A tyrosine on a helix, with a lysine beside it, is the landmark of this site on a PqqD family protein from the TACK group. The binder is a nanobody, and numbering runs sequentially along each chain, with no antibody scheme. Every structure and outcome here is computed, and none is measured.

Target sequence: MLRVLPKKTVKEQIEEEIGYLFDEETGYVYELNETACKIWILAKDGLTDEEIIKRMFQEYAVDKAILERDVKDFLEKLMKYRLVEVIR

Starting nanobody: EVQLQASGGGLVQAGGSLRLSCAASGSSISRYGMAWYRQSPGKERELVAKSFGRYAIYADSVKGRFTISNDAAKNTVDLQMNSLKPEDTAVYYCNAEPIILLNSDDEGDDVWGQGTQVTVSS

The two are predicted to dock like this:
């Protein structure tokens, strides 16, 4: 069970099908596709990875195993690029 | 492939102003984090400012004096330098950093323009 929140230095511009993150600490810019934007928004609301998967599975006609992989992979990339803090 | 051409350098007295311009071709600046760096003799190249969309960051040494601005229609990134000091003397370089795609492992390489000399006399 994994819960993350955006670092304070990360600014966002989220549109309907695409989003951008700008990290004021590094100046790097990151692009999020539509699925990533939805995961990002739910993570900001404080949902855990398991809660995000459950919420998105209820709303979208997707294979649950694929969704679980996509959510976990995305959260791992957010941590790799130091865009989030892990909370308990 | 984006190509960058920096211009606007010159000699100016302390307290003066200059505006540098970075013209991009081959691709839109909207696909990059755009930046200005500078390098003084005997020092490493250092960040001056970075921008994307409405967001910008600045080195502490230039905050309040320099302003980076993007113009997507002209495909340019400018650096307005006010209240110039002798320590701002450097070669200034424009840089385009590719946006990182979080859904893949692909990361592009930075592109650098030719430098433009700024000399601030006392």
């Amino acid at each position: 069970m994994l819960r993350v929140l955006p670092k304070k230095t990360v600014k966002e511009q989220i549109e309907e099908e695409i989003g951008y993150l700008f990290d004021e600490e590094t100046g790097y810019v990151y692009e999020l596709n539509e699925t990533a934007c939805k995961i990002w928004i739910l993570a900001k609301d404080g949902l855990t990875d398991e809660e995000i998967i459950k919420r998105m599975f209820q709303e979208y006609a997707v294979d649950k195993a694929i969704l679980e992989r996509d959510v976990k992979d995305f959260l791992e990339k957010l941590m790799k690029y130091r865009l989030v803090e892990v909370i308990r | 492939e984006v190509q960058l051409q920096a211009s606007g350098g010159g000699l100016v007295q302390a307290g003066g102003s200059l505006r540098l311009s970075c013209a991009a071709s081959g691709s839109s600046i909207s696909r990059y984090g755009m930046a200005w760096y500078r390098q003084s003799p005997g020092k490493e190249r250092e960040l001056v400012a970075k921008s994307f969309g409405r967001y910008a960051i600045y080195a502490d040494s230039v905050k309040g004096r320099f302003t980076i601005s993007n113009d997507a229609a002209k495909n340019t990134v400018d650096l307005q330098m006010n209240s110039l000091k002798p320590e701002d003397t450097a070669v200034y370089y424009c840089n385009a950093e590719p946006i990182i795609l979080l859904n893949s492992d692909d990361e592009g390489d930075d592109v650098w323009g030719q430098g433009t000399q700024v000399t601030v006399s006392s």

That tyrosine is the target's Tyr81, which lies with Phe74, Lys77 and Lys80 on the helical side of the site. The nanobody's CDR3 reaches this region and pairs backbone to backbone with the target strand at Val29 and Glu31, while CDR2 covers the strand surface around the target's Phe22. Each mutant is compared with the baseline, the best design so far.

Changing tyrosine 55 to phenylalanine and alanine 56 to leucine in CDR2, with aspartate 105 to asparagine in CDR3, leaves predicted binding about level. Phe55 gives up a hydrogen bond to the target's Glu12 backbone but rests against more of that strand. Leu56 finds no steady partner, and Asn105 reduces a salt bridge with the target's Lys77 to a hydrogen bond. The baseline stays.

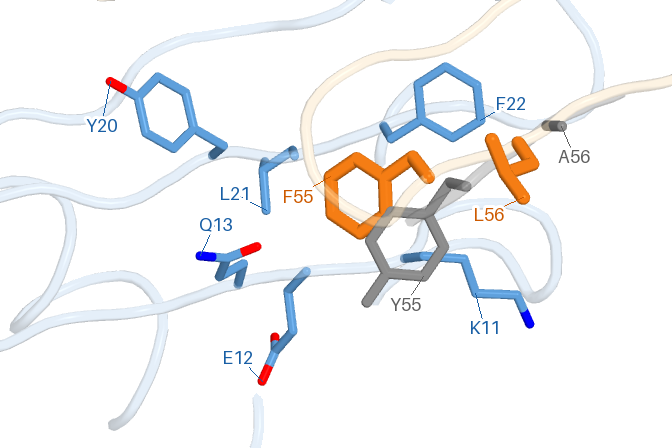
Tyrosine 55 to phenylalanine and alanine 56 to leucine near the target's Lys11 and Phe22, with old side chains gray, new ones orange and target residues blue. Each close-up shows one of several predicted models, with close polar atoms joined by dashes; the text counts only contacts that most of the models share.

Tyrosine 55 to phenylalanine alone is predicted to strengthen binding. The ring keeps the target's Lys11 and Phe22 and now lies against Glu12 and Gln13 as well. Close contact is apparently worth more here than the hydrogen bond, and the other substitutions in the previous mutant probably masked the benefit. Phe55 is carried forward.

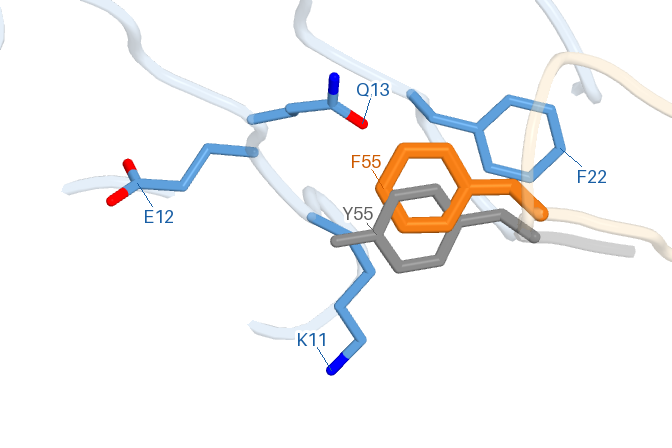
Tyrosine 55 to phenylalanine with the target's Lys11, Glu12, Gln13 and Phe22.

Glutamate 97 to leucine, in CDR3, is computed to be neutral. Either side chain leans on the target's Tyr28, which suggests that the contact depends on carbon atoms more than charge. Glu97 remains for now.

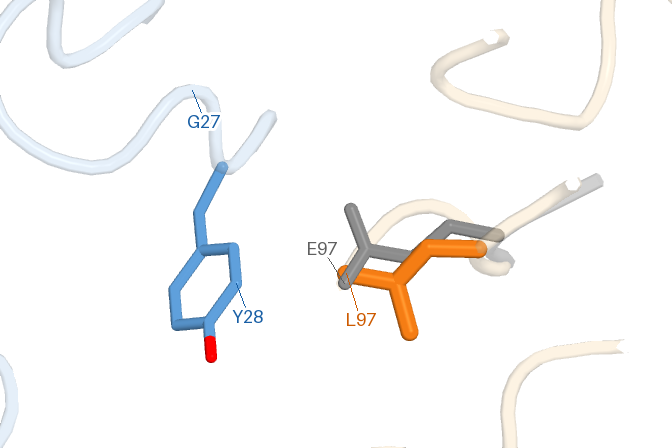
Glutamate 97 to leucine beside the target's Gly27 and Tyr28.

Combining phenylalanine 55 to isoleucine with isoleucine 100 to tryptophan and leucine 102 to valine, both in CDR3, brings a large predicted loss. The nanobody can no longer be placed reliably. In the baseline, Ile100 meets the target's Tyr28, Tyr30 and Tyr81, and Leu102 meets Tyr30, Leu32, Phe74 and Tyr81. Tryptophan may crowd its space and valine underfill its own, but the effects cannot be separated.

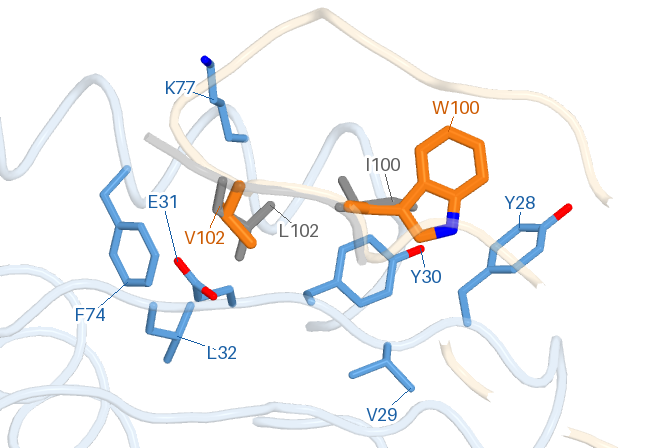
Isoleucine 100 to tryptophan and leucine 102 to valine with the target's Tyr28, Tyr30, Leu32 and Phe74.

With leucine 102 to isoleucine, predicted binding is stronger. The side chain keeps the same hydrophobic partners and adds the target's Lys77, while its backbone still bonds to Glu31 and Lys77. Elsewhere the nanobody's Lys50 gains a hydrogen bond to the target's Gly27, and Ser104 loses one to Lys77. Isoleucine branches close to the backbone, which may suit both the strand pairing and this pocket. It joins the baseline.

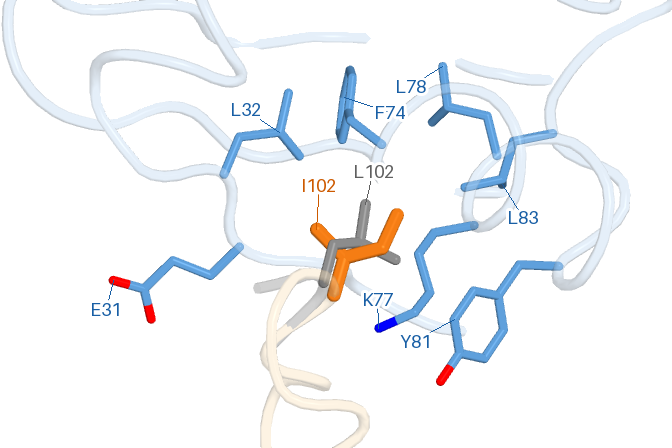
Leucine 102 to isoleucine among the target's Leu32, Phe74, Lys77 and Tyr81.

Leucine 101 to glutamate, in CDR3, makes little predicted difference. It replaces a nonpolar contact with the target's Glu31 by a like charge nearby. The contacts do not explain why this is tolerated, though exposure to water could soften the repulsion. Leu101 stays.

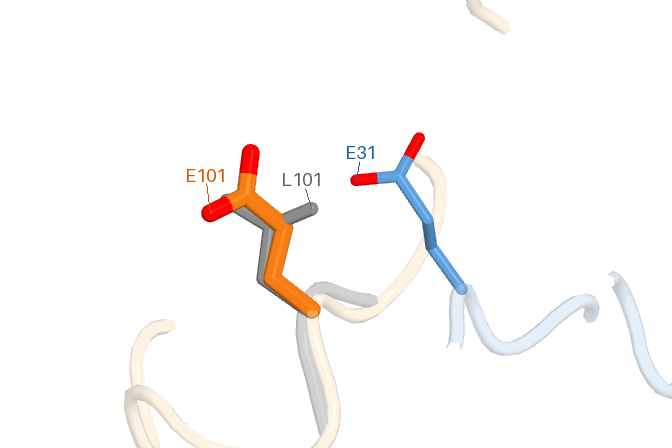
Leucine 101 to glutamate next to the target's Glu31.

Isoleucine 102 to proline is computed to be unfavorable. Proline retains the target's Tyr30 and Tyr81 but loses Leu32, Phe74 and the backbone bonds to Glu31 and Lys77. With no amide hydrogen and a short ring, it is probably ill suited both to strand pairing and to filling the pocket.

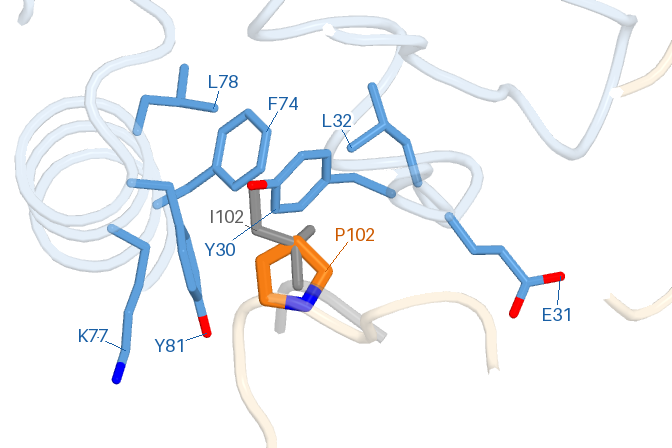
Isoleucine 102 to proline with the target's Tyr30, Glu31, Leu32, Phe74 and Tyr81.

Glycine 33 to alanine in CDR1, isoleucine 57 to leucine in CDR2 and asparagine 103 to aspartate in CDR3 together give a predicted gain. Ala33 just grazes the target's Val29, Leu57 keeps Phe22 but drops Glu24, and Asp103 preserves hydrogen bonds to Asn33 and Lys77. The contacts offer no clear reason, although a negative charge near the target's Lys77 could help. All three are carried forward.

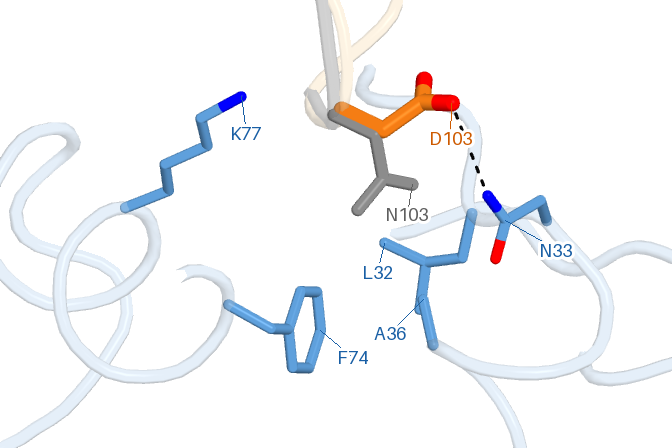
Asparagine 103 to aspartate near the target's Asn33 and Lys77.

Arginine 54 to lysine and alanine 56 to threonine in CDR2, along with glutamate 97 to leucine, are predicted to boost binding. Lys54 loses arginine's hydrogen bond to the target's Glu12 backbone and only brushes Gln13. Thr56 skims Phe22 and Glu24, and Leu97 stays on Tyr28. The benefit may come from CDR2 settling more closely, since Lys50, Phe55 and Leu57 pick up the target's Phe22, Tyr20 and Glu24, respectively. All three enter the baseline, with none individually credited.

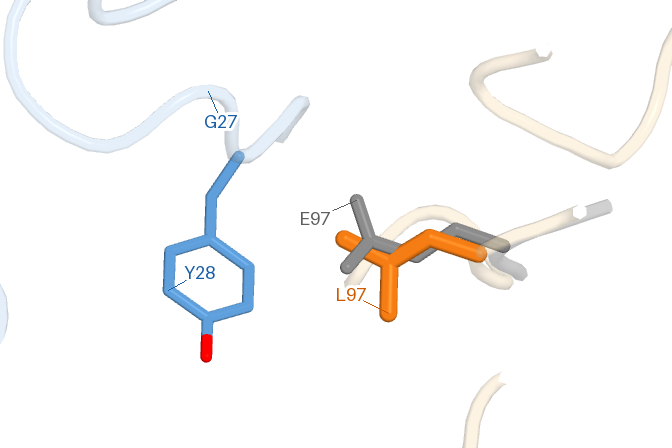
Glutamate 97 to leucine with the target's Gly27 and Tyr28.

Phenylalanine 55 to isoleucine, now on its own, is predicted to weaken binding. Isoleucine holds the target's Lys11 and Phe22 but falls short of Glu12, Gln13 and Tyr20. This surface seems to need the breadth of a ring as well as nonpolar character.

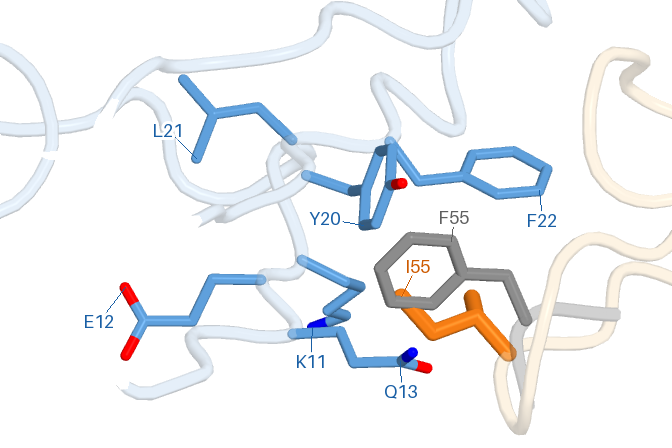
Phenylalanine 55 to isoleucine with the target's Lys11, Glu12, Gln13, Tyr20 and Phe22.

Predicted binding is far weaker with phenylalanine 55 to aspartate. The aspartate hydrogen-bonds to the target's Gln13 and still touches Phe22, but the ring's other contacts vanish. A small charged group likely covers too little and is costly to strip of water.

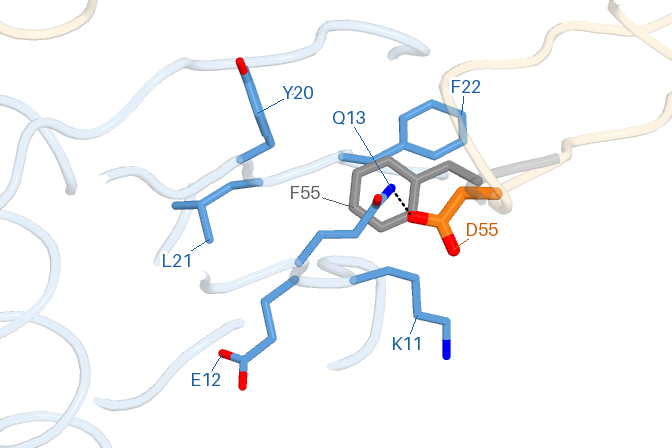
Phenylalanine 55 to aspartate near the target's Gln13 and Phe22.

Phenylalanine 52 to isoleucine in CDR2, isoleucine 102 to tyrosine and aspartate 105 to leucine are computed to be strongly unfavorable together. No dependable binding arrangement emerges. In the baseline, Phe52 covers the target's Tyr20 and Val29, Ile102 occupies its pocket, and Asp105 now forms a salt bridge with Lys80 and a hydrogen bond to Tyr81. Tyrosine may be too large for the pocket, and leucine cannot make those polar bonds, but the cause is unresolved.

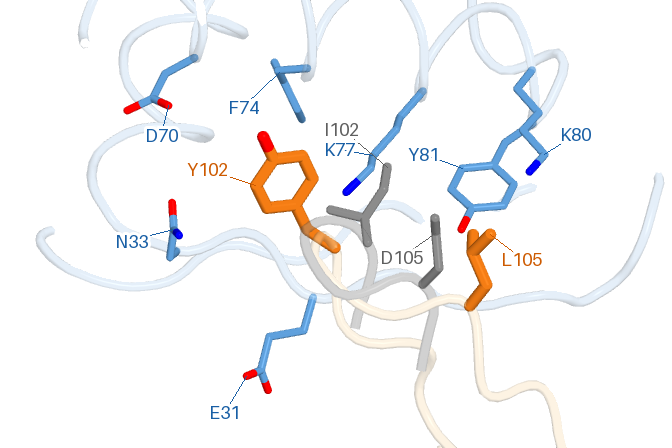
Isoleucine 102 to tyrosine and aspartate 105 to leucine with the target's Phe74, Lys77, Lys80 and Tyr81.

Lysine 54 to leucine, threonine 56 to methionine and leucine 97 to alanine produce a predicted loss. Positions 54 and 56 have only glancing contacts before and after, whereas Ala97 no longer reaches the target's Tyr28. That gap is a plausible cause, though the nanobody's Lys50 also leaves the target's Phe22.

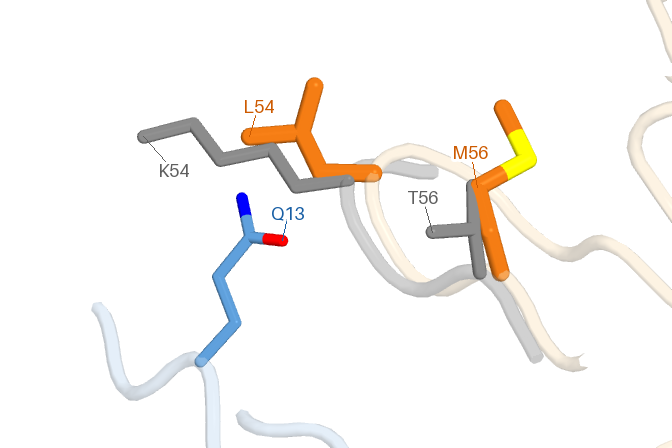
Lysine 54 to leucine and threonine 56 to methionine with the target's Gln13.

Leucine 101 to isoleucine leaves predicted binding essentially unchanged, although contact with the target's Glu31 becomes faint. Taken with the glutamate mutant, this suggests that the side chain here contributes little. The baseline keeps leucine.

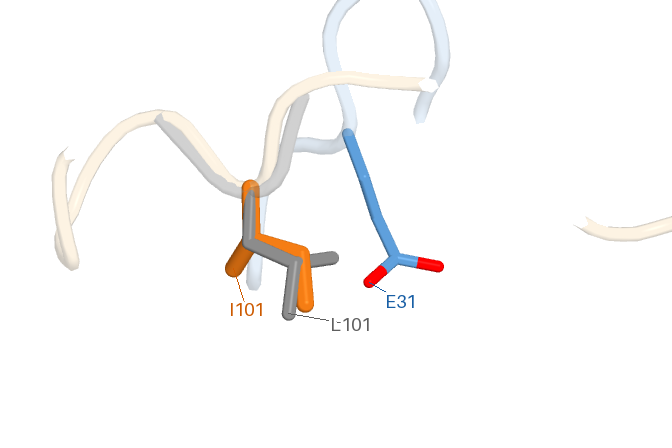
Leucine 101 to isoleucine beside the target's Glu31.

Arginine 31 to lysine in CDR1, with phenylalanine 55 to lysine and aspartate 105 to tyrosine, is predicted to diminish binding sharply. The nanobody's Lys31 fails to keep arginine's salt bridge to the target's Glu31. Lys55 trades the ring's contacts for a backbone hydrogen bond to Gln13, and Tyr105 rests against Lys80 and Tyr81 without the former polar bonds. The loss fits the other replacements of Phe55, but any of the three could contribute.

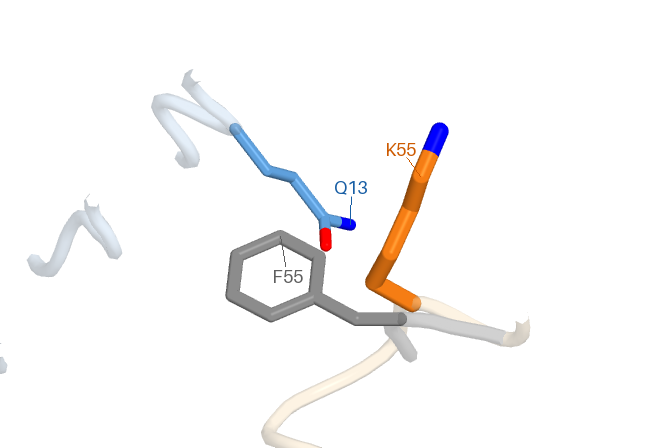
Phenylalanine 55 to lysine by the target's Gln13, with the old binder laid onto the new pose.

Arginine 31 to isoleucine, leucine 57 to methionine and aspartate 105 to threonine add up to a large predicted loss. Met57 keeps the target's Phe22 and Glu24, but Ile31 and Thr105 have no steady partners, and the nanobody's Glu107 loses its hydrogen bond to Tyr81. The missing salt bridges are the likeliest explanation, though neither is tested alone.

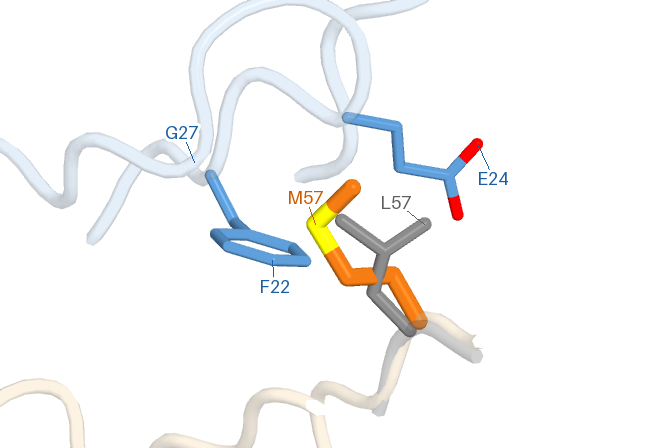
Leucine 57 to methionine near the target's Phe22, Glu24 and Gly27.

Predicted binding is much weaker with isoleucine 102 to leucine, aspartate 105 to methionine and glutamate 107 to lysine, all in CDR3. Leu102 still fills the pocket, though it undoes an earlier predicted gain. Met105 touches the target's Lys80 with no salt bridge, and Lys107 loses Tyr81. Making the loop more positive beside the target's lysines probably adds to the cost.

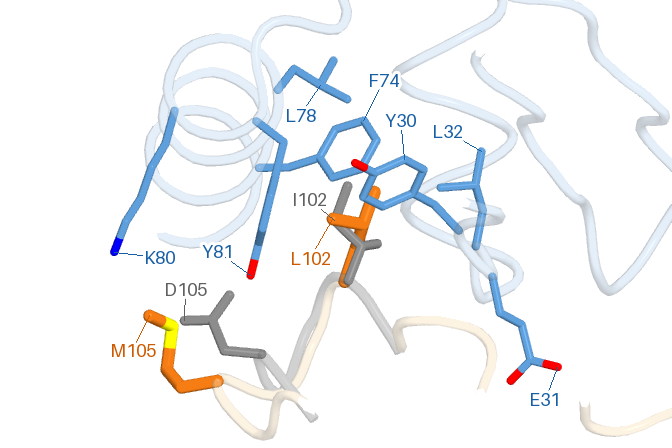
Isoleucine 102 to leucine and aspartate 105 to methionine with the target's Leu32, Phe74, Lys80 and Tyr81.

Phenylalanine 52 to isoleucine alone is computed to be highly unfavorable. Its own contacts do not explain this, since isoleucine keeps the target's Tyr20 and Val29 and adds Phe22. However, the nanobody's Lys50 loses contact with Phe22 and Gly27, and Leu57 with Glu24, so the ring may position the rest of CDR2. This substitution could also account for much of the loss in the earlier mutant containing it.

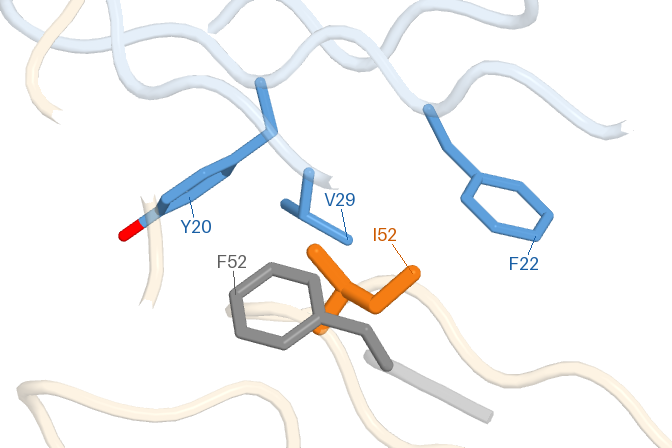
Phenylalanine 52 to isoleucine with the target's Tyr20, Phe22 and Val29.

The best design overall carries Ala33, Lys54, Phe55, Thr56, Leu57, Leu97, Ile102 and Asp103. Its interface is modelled with confidence, and its predicted binding is far stronger than that of the starting nanobody.

Final nanobody: EVQLQASGGGLVQAGGSLRLSCAASGSSISRYAMAWYRQSPGKERELVAKSFGKFTLYADSVKGRFTISNDAAKNTVDLQMNSLKPEDTAVYYCNALPIILIDSDDEGDDVWGQGTQVTVSS

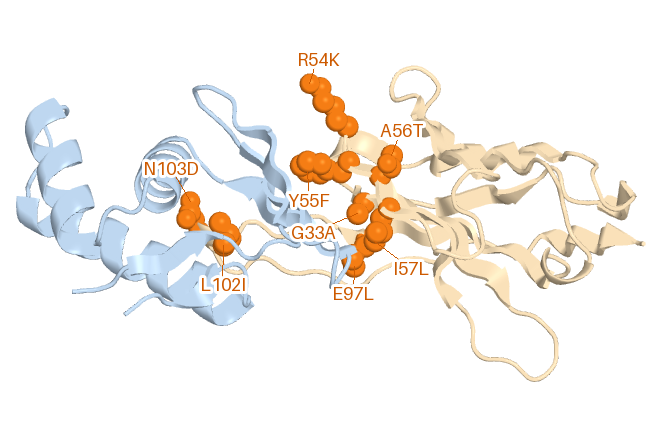
The whole final complex, with the target pale blue, the binder pale orange and side chains that differ from the start as orange spheres.

The predictions favor phenylalanine at binder positions 52 and 55, over the target's strand surface around Tyr20 and Phe22. They also favor a CDR3 that pairs with the target's Val29 and Glu31, with isoleucine at 102 against Leu32, Phe74 and Tyr81. These preferences have the support of single substitutions. Combined mutants give weaker grounds for keeping Ile100 among the target's tyrosines, a side chain at 97 long enough to reach Tyr28, Arg31 opposite the target's Glu31, and acidic residues at 105 and 107 near Lys80 and Tyr81. Position 101 appears permissive. The predictions argue against isoleucine at 52 or 55, charge at 55, proline at 102, and removing several of the surrounding polar contacts at once.